Mutations in a minibinder against Vibrio pseudoazurin

The binder covers a surface of Vibrio pseudoazurin made mostly of loops, with some helical residues. Methionines and other nonpolar side chains lie here alongside serines, an aspartate and arginines. The 73-residue minibinder meets this surface with its second and third helices.

Target sequence: MKKYLLLVSLLLQSTSLIAQEHKIKMLDFGKDGGMVFEPGFIAAEPGDKITFIPTTSGHFVRSSLVPNGATEWLSTMDEEYSITVEKEGVYVYYCPPHLSMAMLGVIQVGKASGKIQVTEKMKSFNRRQIMNKQRIWSYLEQVEWTEK

Starting binder sequence: QSDSEEELKKFIKKLVEMFKNGKASEKDLEKAGEKLMKFKEKFSKGNPSPEAQKVIDKAYYELDKIVDRVFGQ

Structure prediction before any mutation:
């Protein structure tokens, strides 16, 4: 009985300690150039909160790719927008008025699989970008894939 | 309207006309994107009115439409 109570306590304690908030600025200019989410890549865990901060005006958030079963995202112009990420995988999002400028970002939540399928989908998405065309690839390179 | 707003409106009319004439190359659209970023930077420093922000938003919308029709699938 004492062993099982300790195990349950440790499991409950560890789940409550791993949820975090990640703040992402929406900027006209940042470290990665013009029209950025900063940071452009983050690694998160299921249960983490993502908060988009409208630091300069004219930006909002829409999802381009979410894992199967995840809810798609859409905020309004200049909204401080928060979501909780529950489904594991790769999320790709962008600012709709600035898609051509590659104002976009990547979030890895937990384990990521399907590298080939994600890459192929993002080739189509990348055609919409006329500036900073390498930006999405530089963020996707930071994903730790469980398969090739 | 400020001089910058009027300049942006003229630019958008020119961009739309290039598309209608089938003259929008990838280089032309890249240069248009660079110009829009310069307008956005200028407006951000000036704390744009709601009207100026609408002009900029429409400019990006029109560019995105052209890029989508020419290069998107």
């Amino acid at each position: 009985m004492k062993k099982y109570l300790l195990l349950v306590s440790l499991l409950l304690q560890s789940t409550s300690l791993i949820a975090q908030e990640h703040k992402i600025k929406m900027l006209d200019f940042g470290k990665d150039g013009g029209m950025v989410f900063e940071p452009g890549f983050i690694a998160a865990e299921p249960g983490d909160k993502i908060t988009f901060i409208p630091t300069t005006s004219g930006h909002f958030v829409r999802s381009s790719l979410v894992p199967n079963g995840a809810t798609e995202w859409l905020s309004t112009m200049d909204e401080e927008y928060s979501i909780t990420v529950e489904k594991e995988g790769v999320y790709v999002y962008y600012c709709p008025p600035h898609l051509s400028m590659a104002m976009l970002g990547v979030i890895q939540v937990g384990k990521a699989s399907g590298k080939i399928q994600v890459t192929e989908k993002m080739k189509s998405f990348n055609r919409r970008q006329i500036m900073n065309k390498q930006r999405i690839w530089s963020y996707l390179e930071q994903v730790e894939w469980t398969e090739k | 309207q400020s001089d910058s707003e009027e300049e942006l409106k003229k630019f958008i009319k020119k961009l739309v006309e290039m598309f209608k004439n089938g003259k929008a190359s990838e280089k032309d659209l890249e240069k248009a994107g660079e110009k829009l970023m310069k307008f956005k930077e200028k407006f951000s420093k000036g704390n744009p009115s709601p009207e100026a922000q609408k002009v900029i938003d429409k400019a990006y919308y029109e560019l995105d439409k052209i890029v989508d029709r020419v290069f998107g699938q």

All structures and binding outcomes here are computer predictions, and none is measured. Each step mutates the binder and is compared with the current lead, the best design so far, which at first is the starting sequence.

Step 1. The mutation p.Glu41Trp replaces a helix 2 glutamate that rests against target Phe29. The predicted effect is neutral, and the lead is unchanged. Trp41 lies against target Asp28 instead. Binder Gly46 and Asn47 gain hydrogen bonds to target Ser57, while binder Lys40 loses target Met35 and binder Ser44 loses its bond to Asp28. These shifts may cancel.

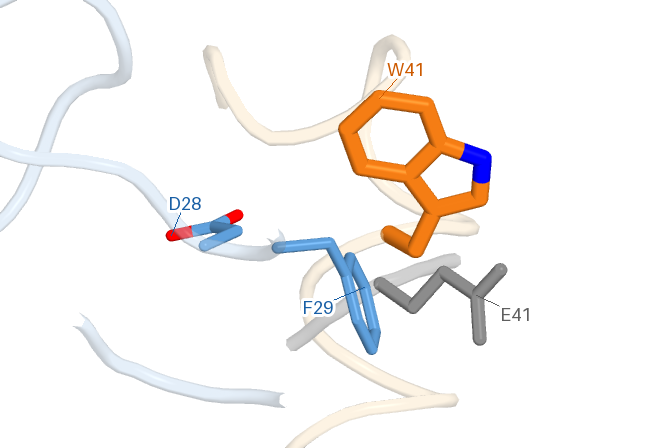
Binder p.Glu41Trp near target Asp28 and Phe29, with the old side chain gray, the new one orange and target residues blue. Here and below, any dashes link polar atoms that lie close in one sampled model; the discussion ignores those that don't recur across predictions.

Step 2. With p.Glu41Ala, the same glutamate beside target Phe29 is cut back to a methyl group. Predicted binding holds level, so the lead stays. Ala41 still reaches Phe29, suggesting that this contact needs no carboxylate.

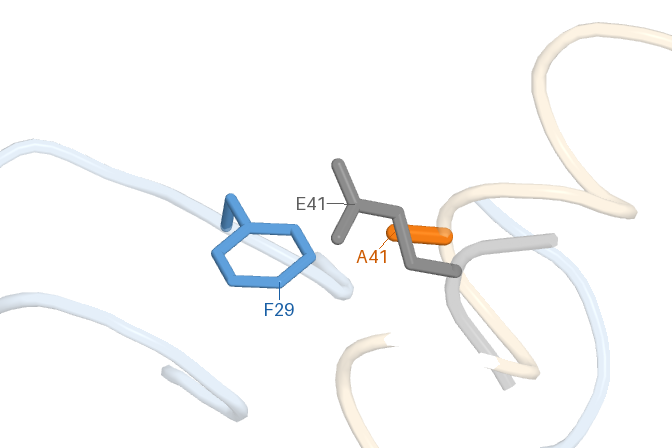
Binder p.Glu41Ala beside target Phe29.

Step 3. The pair p.Glu26Leu/p.Glu34Arg alters helix 2, where Glu26 has no lasting target contact and Glu34 leans on target Met131. The predicted effect is negligible, and neither is kept. Leu26 stays clear of the target and Arg34 still meets Met131, probably through the aliphatic stem that arginine and glutamate share.

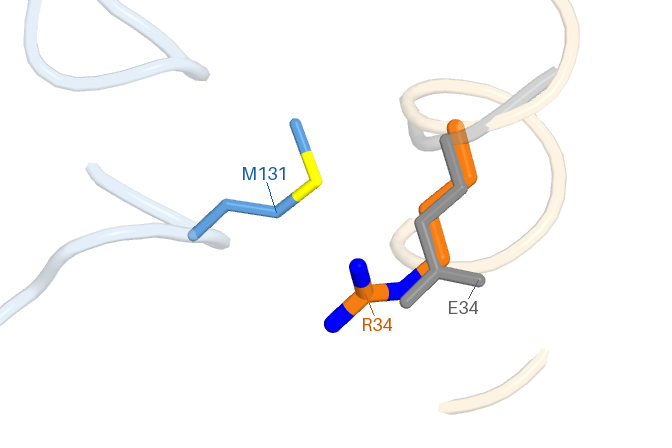
Binder p.Glu34Arg beside target Met131.

Step 4. In p.Lys40Phe/p.Phe71Leu, Lys40 of helix 2 starts out touching target Asp28 and Met35, with a salt bridge to Asp28 and a hydrogen bond to the target Ser57 backbone. Phe71 of helix 3 grazes target Arg127. The pair has a negative predicted effect and is dropped. The variant has no reliable placement on the target. Phenylalanine cannot make the lysine's polar bonds, a plausible cause, though Leu71 may contribute.

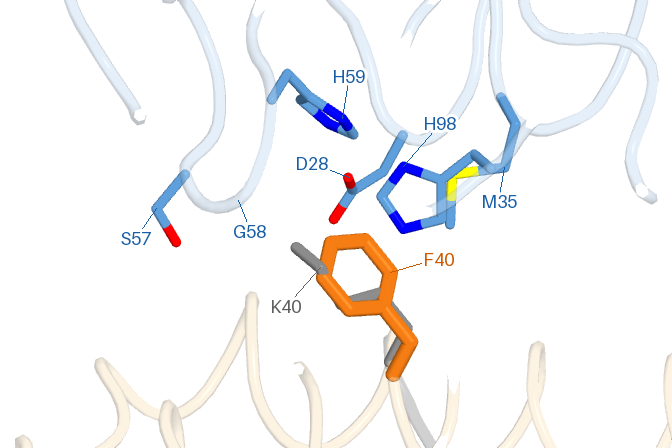
Binder p.Lys40Phe, laid onto the earlier design's pose, near target Asp28, Met35, Ser57 and His98.

Step 5. The mutation p.Met37Ser shortens a helix 2 side chain nestled against target Gly34, Met101 and Met131. Its predicted effect is negative, and the lead stands. No dependable bound structure emerges. A small polar serine probably leaves this nonpolar space unfilled.

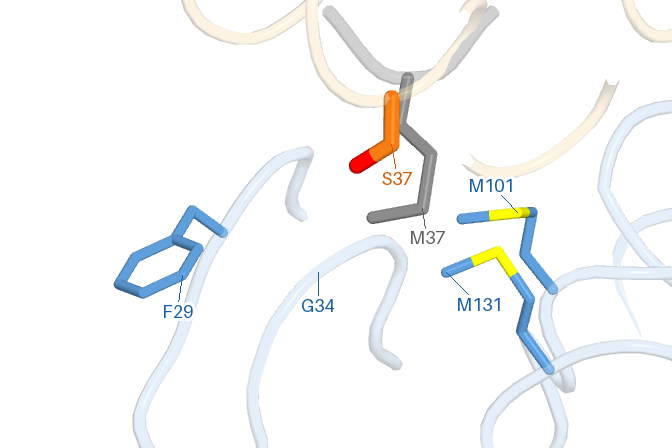
Binder p.Met37Ser among target Phe29, Gly34, Met101 and Met131.

Step 6. Two helix 2 glutamates are shortened in p.Glu30Asp/p.Glu41Asp: Glu30, which brushes target Ile130 and Met131, and Glu41, next to target Phe29. For this pair the predicted effect is negative, and it is discarded. The binding position becomes uncertain, so contacts offer no explanation. Aspartate favors helices less than glutamate does, which could matter at either site.

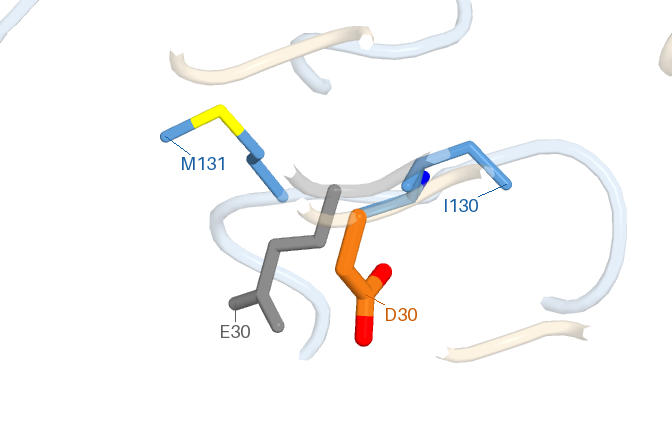
Binder p.Glu30Asp near target Ile130 and Met131.

Step 7. The pair p.Glu34Met/p.Asp68Arg replaces Glu34, against target Met131, and Asp68 of helix 3, which touches target Arg128 and forms a salt bridge with it. A negative predicted effect leaves the lead in place. The complex is not modelled with confidence. Arginine facing arginine could be unfavorable, but its part cannot be separated from that of Met34.

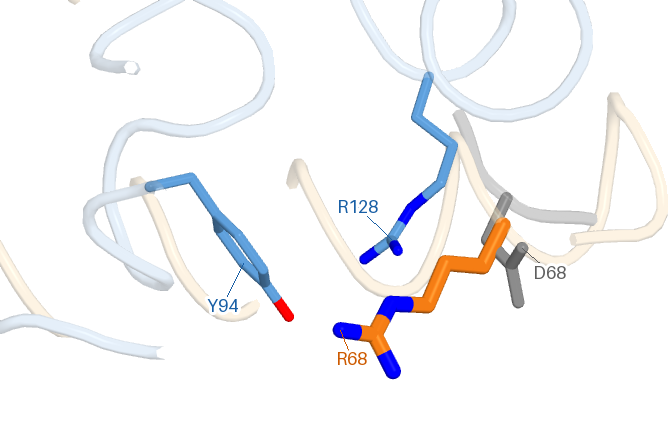
Binder p.Asp68Arg near target Tyr94 and Arg128.

Step 8. In p.Glu26Ile/p.Glu30Phe, nonpolar residues replace Glu26, which makes no regular target contact, and Glu30, at the edge of target Ile130 and Met131. The predicted effect is negative, and the pair is set aside. No trustworthy arrangement is found. A bulky ring at this edge may fit poorly, although neither mutation is tested alone.

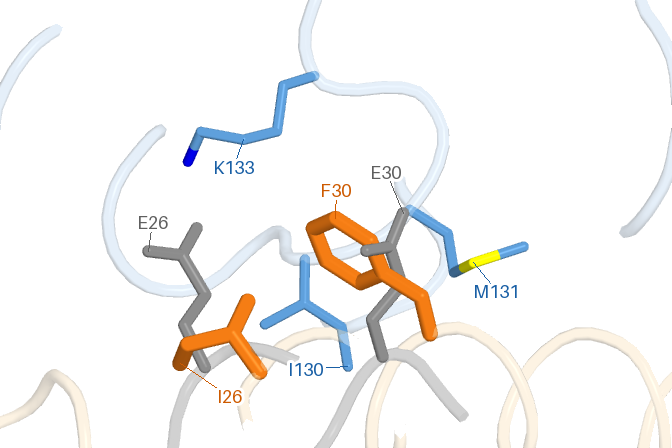
Binder p.Glu26Ile/p.Glu30Phe with target Ile130, Met131 and Lys133.

Step 9. The pair p.Asp57Asn/p.Tyr61Ile lies in helix 3, where Asp57 skims target Met77 and Tyr61 has no persistent target contact. Here the predicted effect is positive, and the variant becomes the current lead. Asn57 settles against Met77, Ile61 lightly touches target Pro97, and binder Met37 gains target Phe29. A neutral amide may suit the neighboring methionine better than a charge does, but either mutation could be responsible.

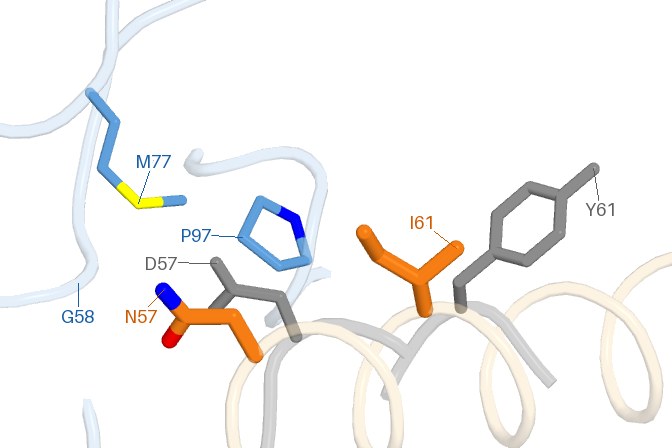
Binder p.Asp57Asn/p.Tyr61Ile near target Gly58, Met77 and Pro97.

Step 10. With p.Leu29His/p.Tyr60Trp, the residues replaced are Leu29 of helix 2, in faint contact with target Ile130, and Tyr60 of helix 3, seated against target Met35, Pro97, His98 and Met101. The predicted effect of the pair is negative, so the lead is retained. The binder finds no convincing position. Tryptophan may be too large for the tyrosine's site, though His29 could also be at fault.

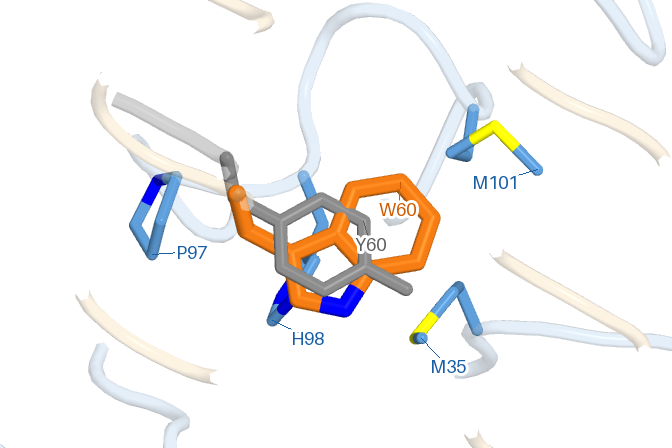
Binder p.Tyr60Trp among target Met35, Pro97, His98 and Met101.

Step 11. The pair p.Glu41Arg/p.Gln73Ser changes Glu41, against target Phe29, and the terminal loop residue Gln73, just within reach of target Arg127. The predicted effect is neutral, and neither is adopted. Arg41 only brushes Phe29, and Ser73 keeps no regular contact. Both original contacts appear to contribute little.

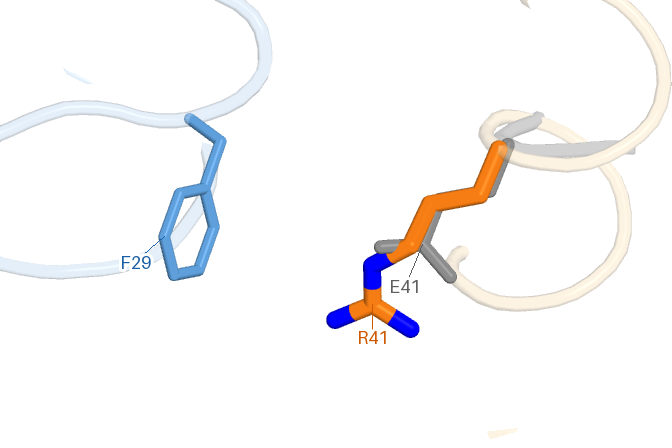
Binder p.Glu41Arg beside target Phe29.

Step 12. Two charges are reversed in p.Glu41Arg/p.Asp68Lys, at Glu41 by target Phe29 and at Asp68, salt-bridged to target Arg128. No appreciable effect is predicted, and the lead stays. Arg41 rests on Phe29, and Lys68 lies along Arg128 without the salt bridge. That bridge therefore seems dispensable in this lead, and charge reversal alone is a doubtful explanation for step 7.

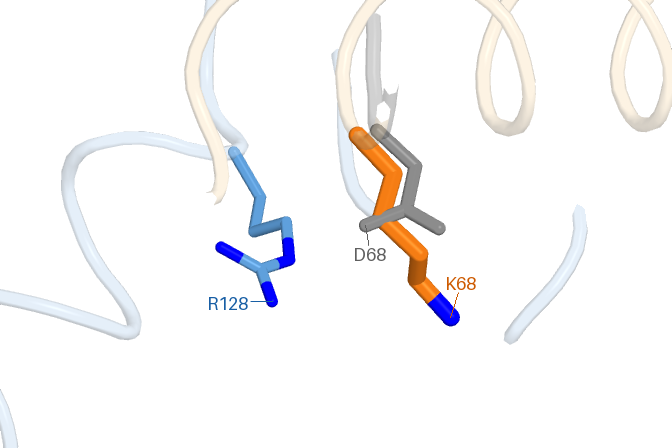
Binder p.Asp68Lys beside target Arg128.

Step 13. The mutation p.Met37Ile replaces a methionine that in the current lead contacts target Phe29, Gly34 and Met35. It is not kept, as the predicted effect is negative. Ile37 touches target Phe29, Met35, Met101 and Met131, and binder Leu29 closes on target Ile130. These contacts do not explain the decline, but branched isoleucine may fit less well than flexible methionine.

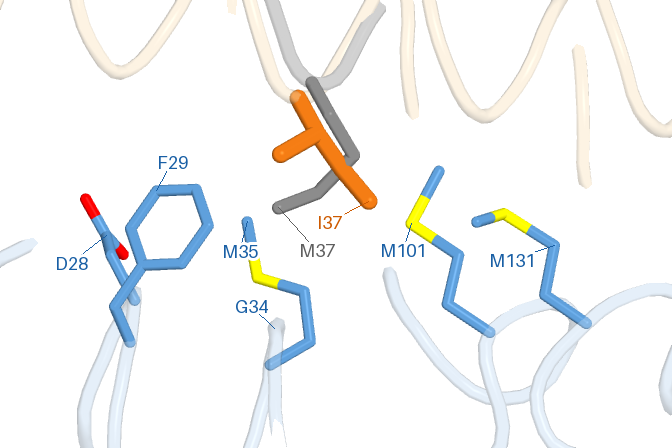
Binder p.Met37Ile among target Phe29, Gly34, Met35, Met101 and Met131.

Step 14. With p.Tyr60Phe, the hydroxyl is removed from the ring set against target Met35, Pro97, His98 and Met101. The predicted effect is strongly positive, making this the current lead. Phe60 keeps those partners except Pro97. Binder Val67 gains target Ser100, while binder Leu63 loses target Ile130. The likely reason is that this largely nonpolar site accepts a six-membered ring but makes burying a hydroxyl costly.

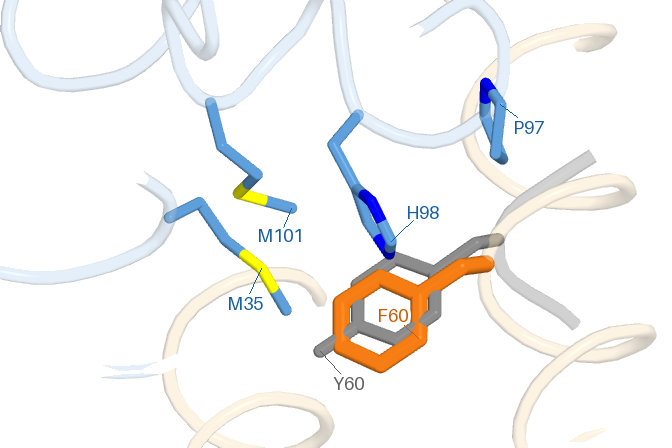
Binder p.Tyr60Phe among target Met35, Pro97, His98 and Met101.

Step 15. The pair p.Glu30Lys/p.Asp64Gln replaces Glu30, which grazes target Ile130 and Met131, and Asp64 of helix 3, salt-bridged to target Arg128. A positive predicted effect carries both into the current lead. Lys30 remains a marginal contact. Gln64 lies against target Leu99 and Ser100 and hydrogen-bonds to their backbone and that of Arg128. Binder Met37 regains target Met101 and binder Phe60 regains target Pro97, while binder Val67 loses Ser100. The longer amide's backbone bonds plausibly outweigh the lost salt bridge, though Lys30 may share the credit.

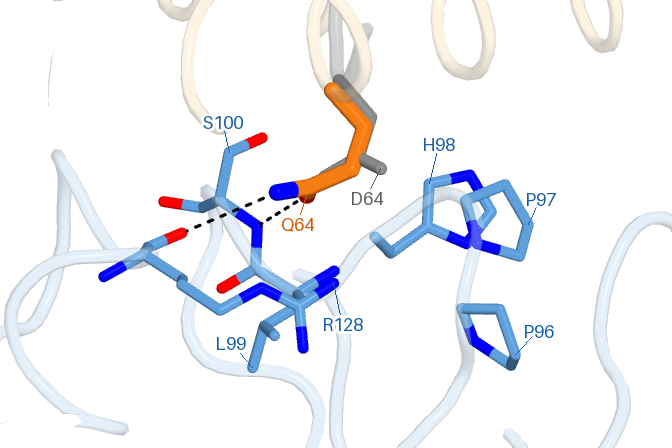
Binder p.Asp64Gln near target Leu99, Ser100 and Arg128.

Step 16. In p.Ser44Glu/p.Gln53Glu, both original residues make hydrogen bonds, Ser44 of helix 2 to target Asp28 and Gln53 of helix 3 to target Ser57. The predicted effect is neutral, and the lead is unchanged. Both glutamates bond to Ser57, but Glu44 also brings its negative charge close to Asp28. The added bond and the repulsion may offset each other.

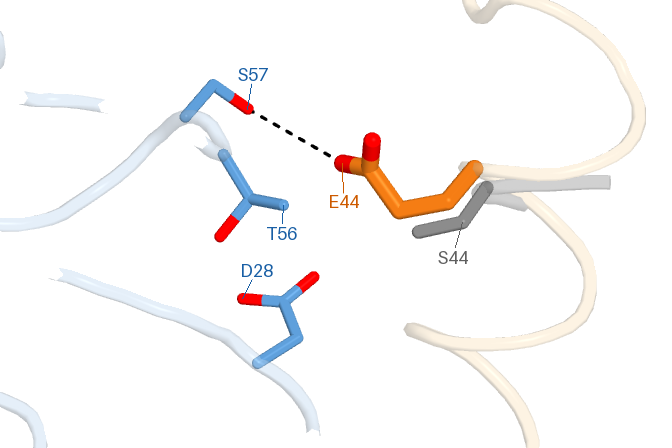
Binder p.Ser44Glu near target Asp28, Thr56 and Ser57.

Step 17. The pair p.Glu62Val/p.Gly72Phe alters two helix 3 residues with no sustained target contact. Predicted binding is essentially unaffected, and neither is kept. The new side chains also stay off the target, which probably explains the result.

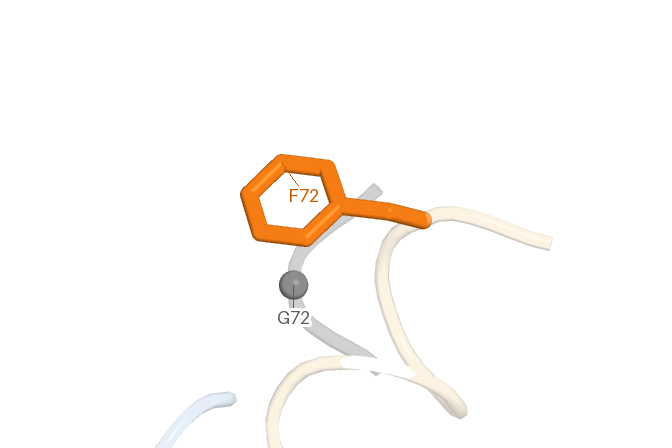
Binder p.Gly72Phe, with the old binder laid onto the new pose and no target residue close enough to draw.

Step 18. The pair p.Met37Ile/p.Gly72Phe replaces Met37, now against target Phe29, Met35 and Met101, and Gly72, which lacks a stable contact. The predicted effect is negative, and the lead stands. Ile37 keeps those partners and adds target Met131, while Phe72 reaches target Arg128. The added contacts do not account for the loss, but steps 13 and 17 point to Ile37 as the likelier cause.

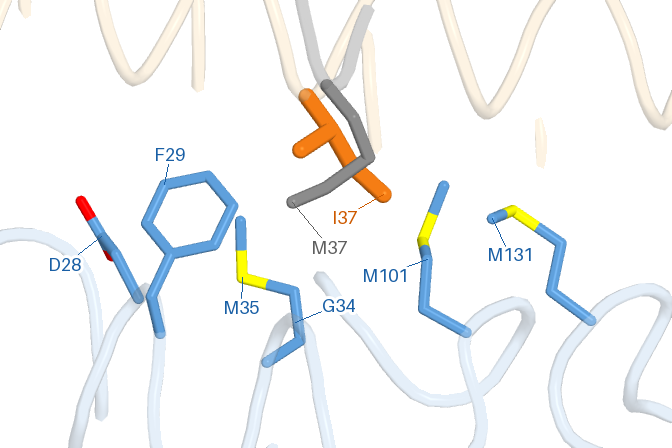
Binder p.Met37Ile among target Phe29, Met35, Met101 and Met131.

The best design is the lead from step 15, carrying p.Glu30Lys/p.Asp57Asn/p.Tyr60Phe/p.Tyr61Ile/p.Asp64Gln. Its predicted binding is far better than that of the starting design, and its interface is modelled with confidence.

Final binder sequence: QSDSEEELKKFIKKLVEMFKNGKASEKDLKKAGEKLMKFKEKFSKGNPSPEAQKVINKAFIELQKIVDRVFGQ

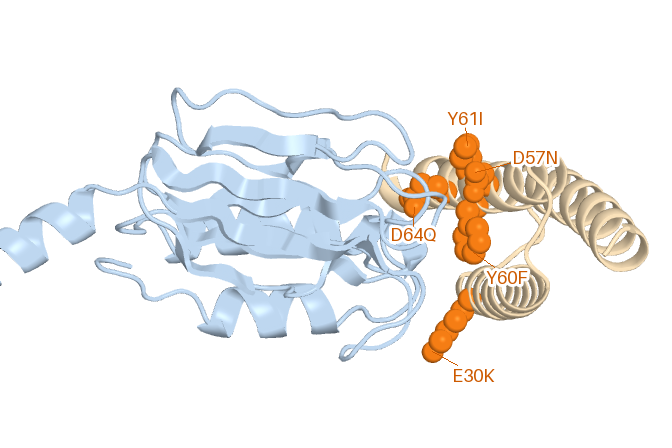
The final complex, with the target pale blue, the binder pale orange and side chains that differ from the start as orange spheres.

The predictions favor a well-fitted nonpolar center around target Met35 and Met101. At binder position 60 they prefer phenylalanine to tyrosine, the clearest single gain, and at position 37 they prefer methionine to serine or isoleucine. Binder Leu63 and Val67 extend this nonpolar contact to target Ile130.

Around that center, the favored design has Lys40 paired with target Asp28, Gln64 bonded to the backbone of target Leu99, Ser100 and Arg128, and neutral Asn57 against target Met77. The evidence for these, as for binder Lys30 and Ile61, comes from paired mutations. Binder position 41 tolerates small, large and positively charged residues, and the salt bridge from position 68 appears optional.

The predictions argue against replacing binder Met37 or restoring the hydroxyl at position 60. Less certainly, they disfavor tryptophan at 60, phenylalanine at 40, and aspartate or phenylalanine at 30. Nonpolar residues added away from the target bring no predicted benefit.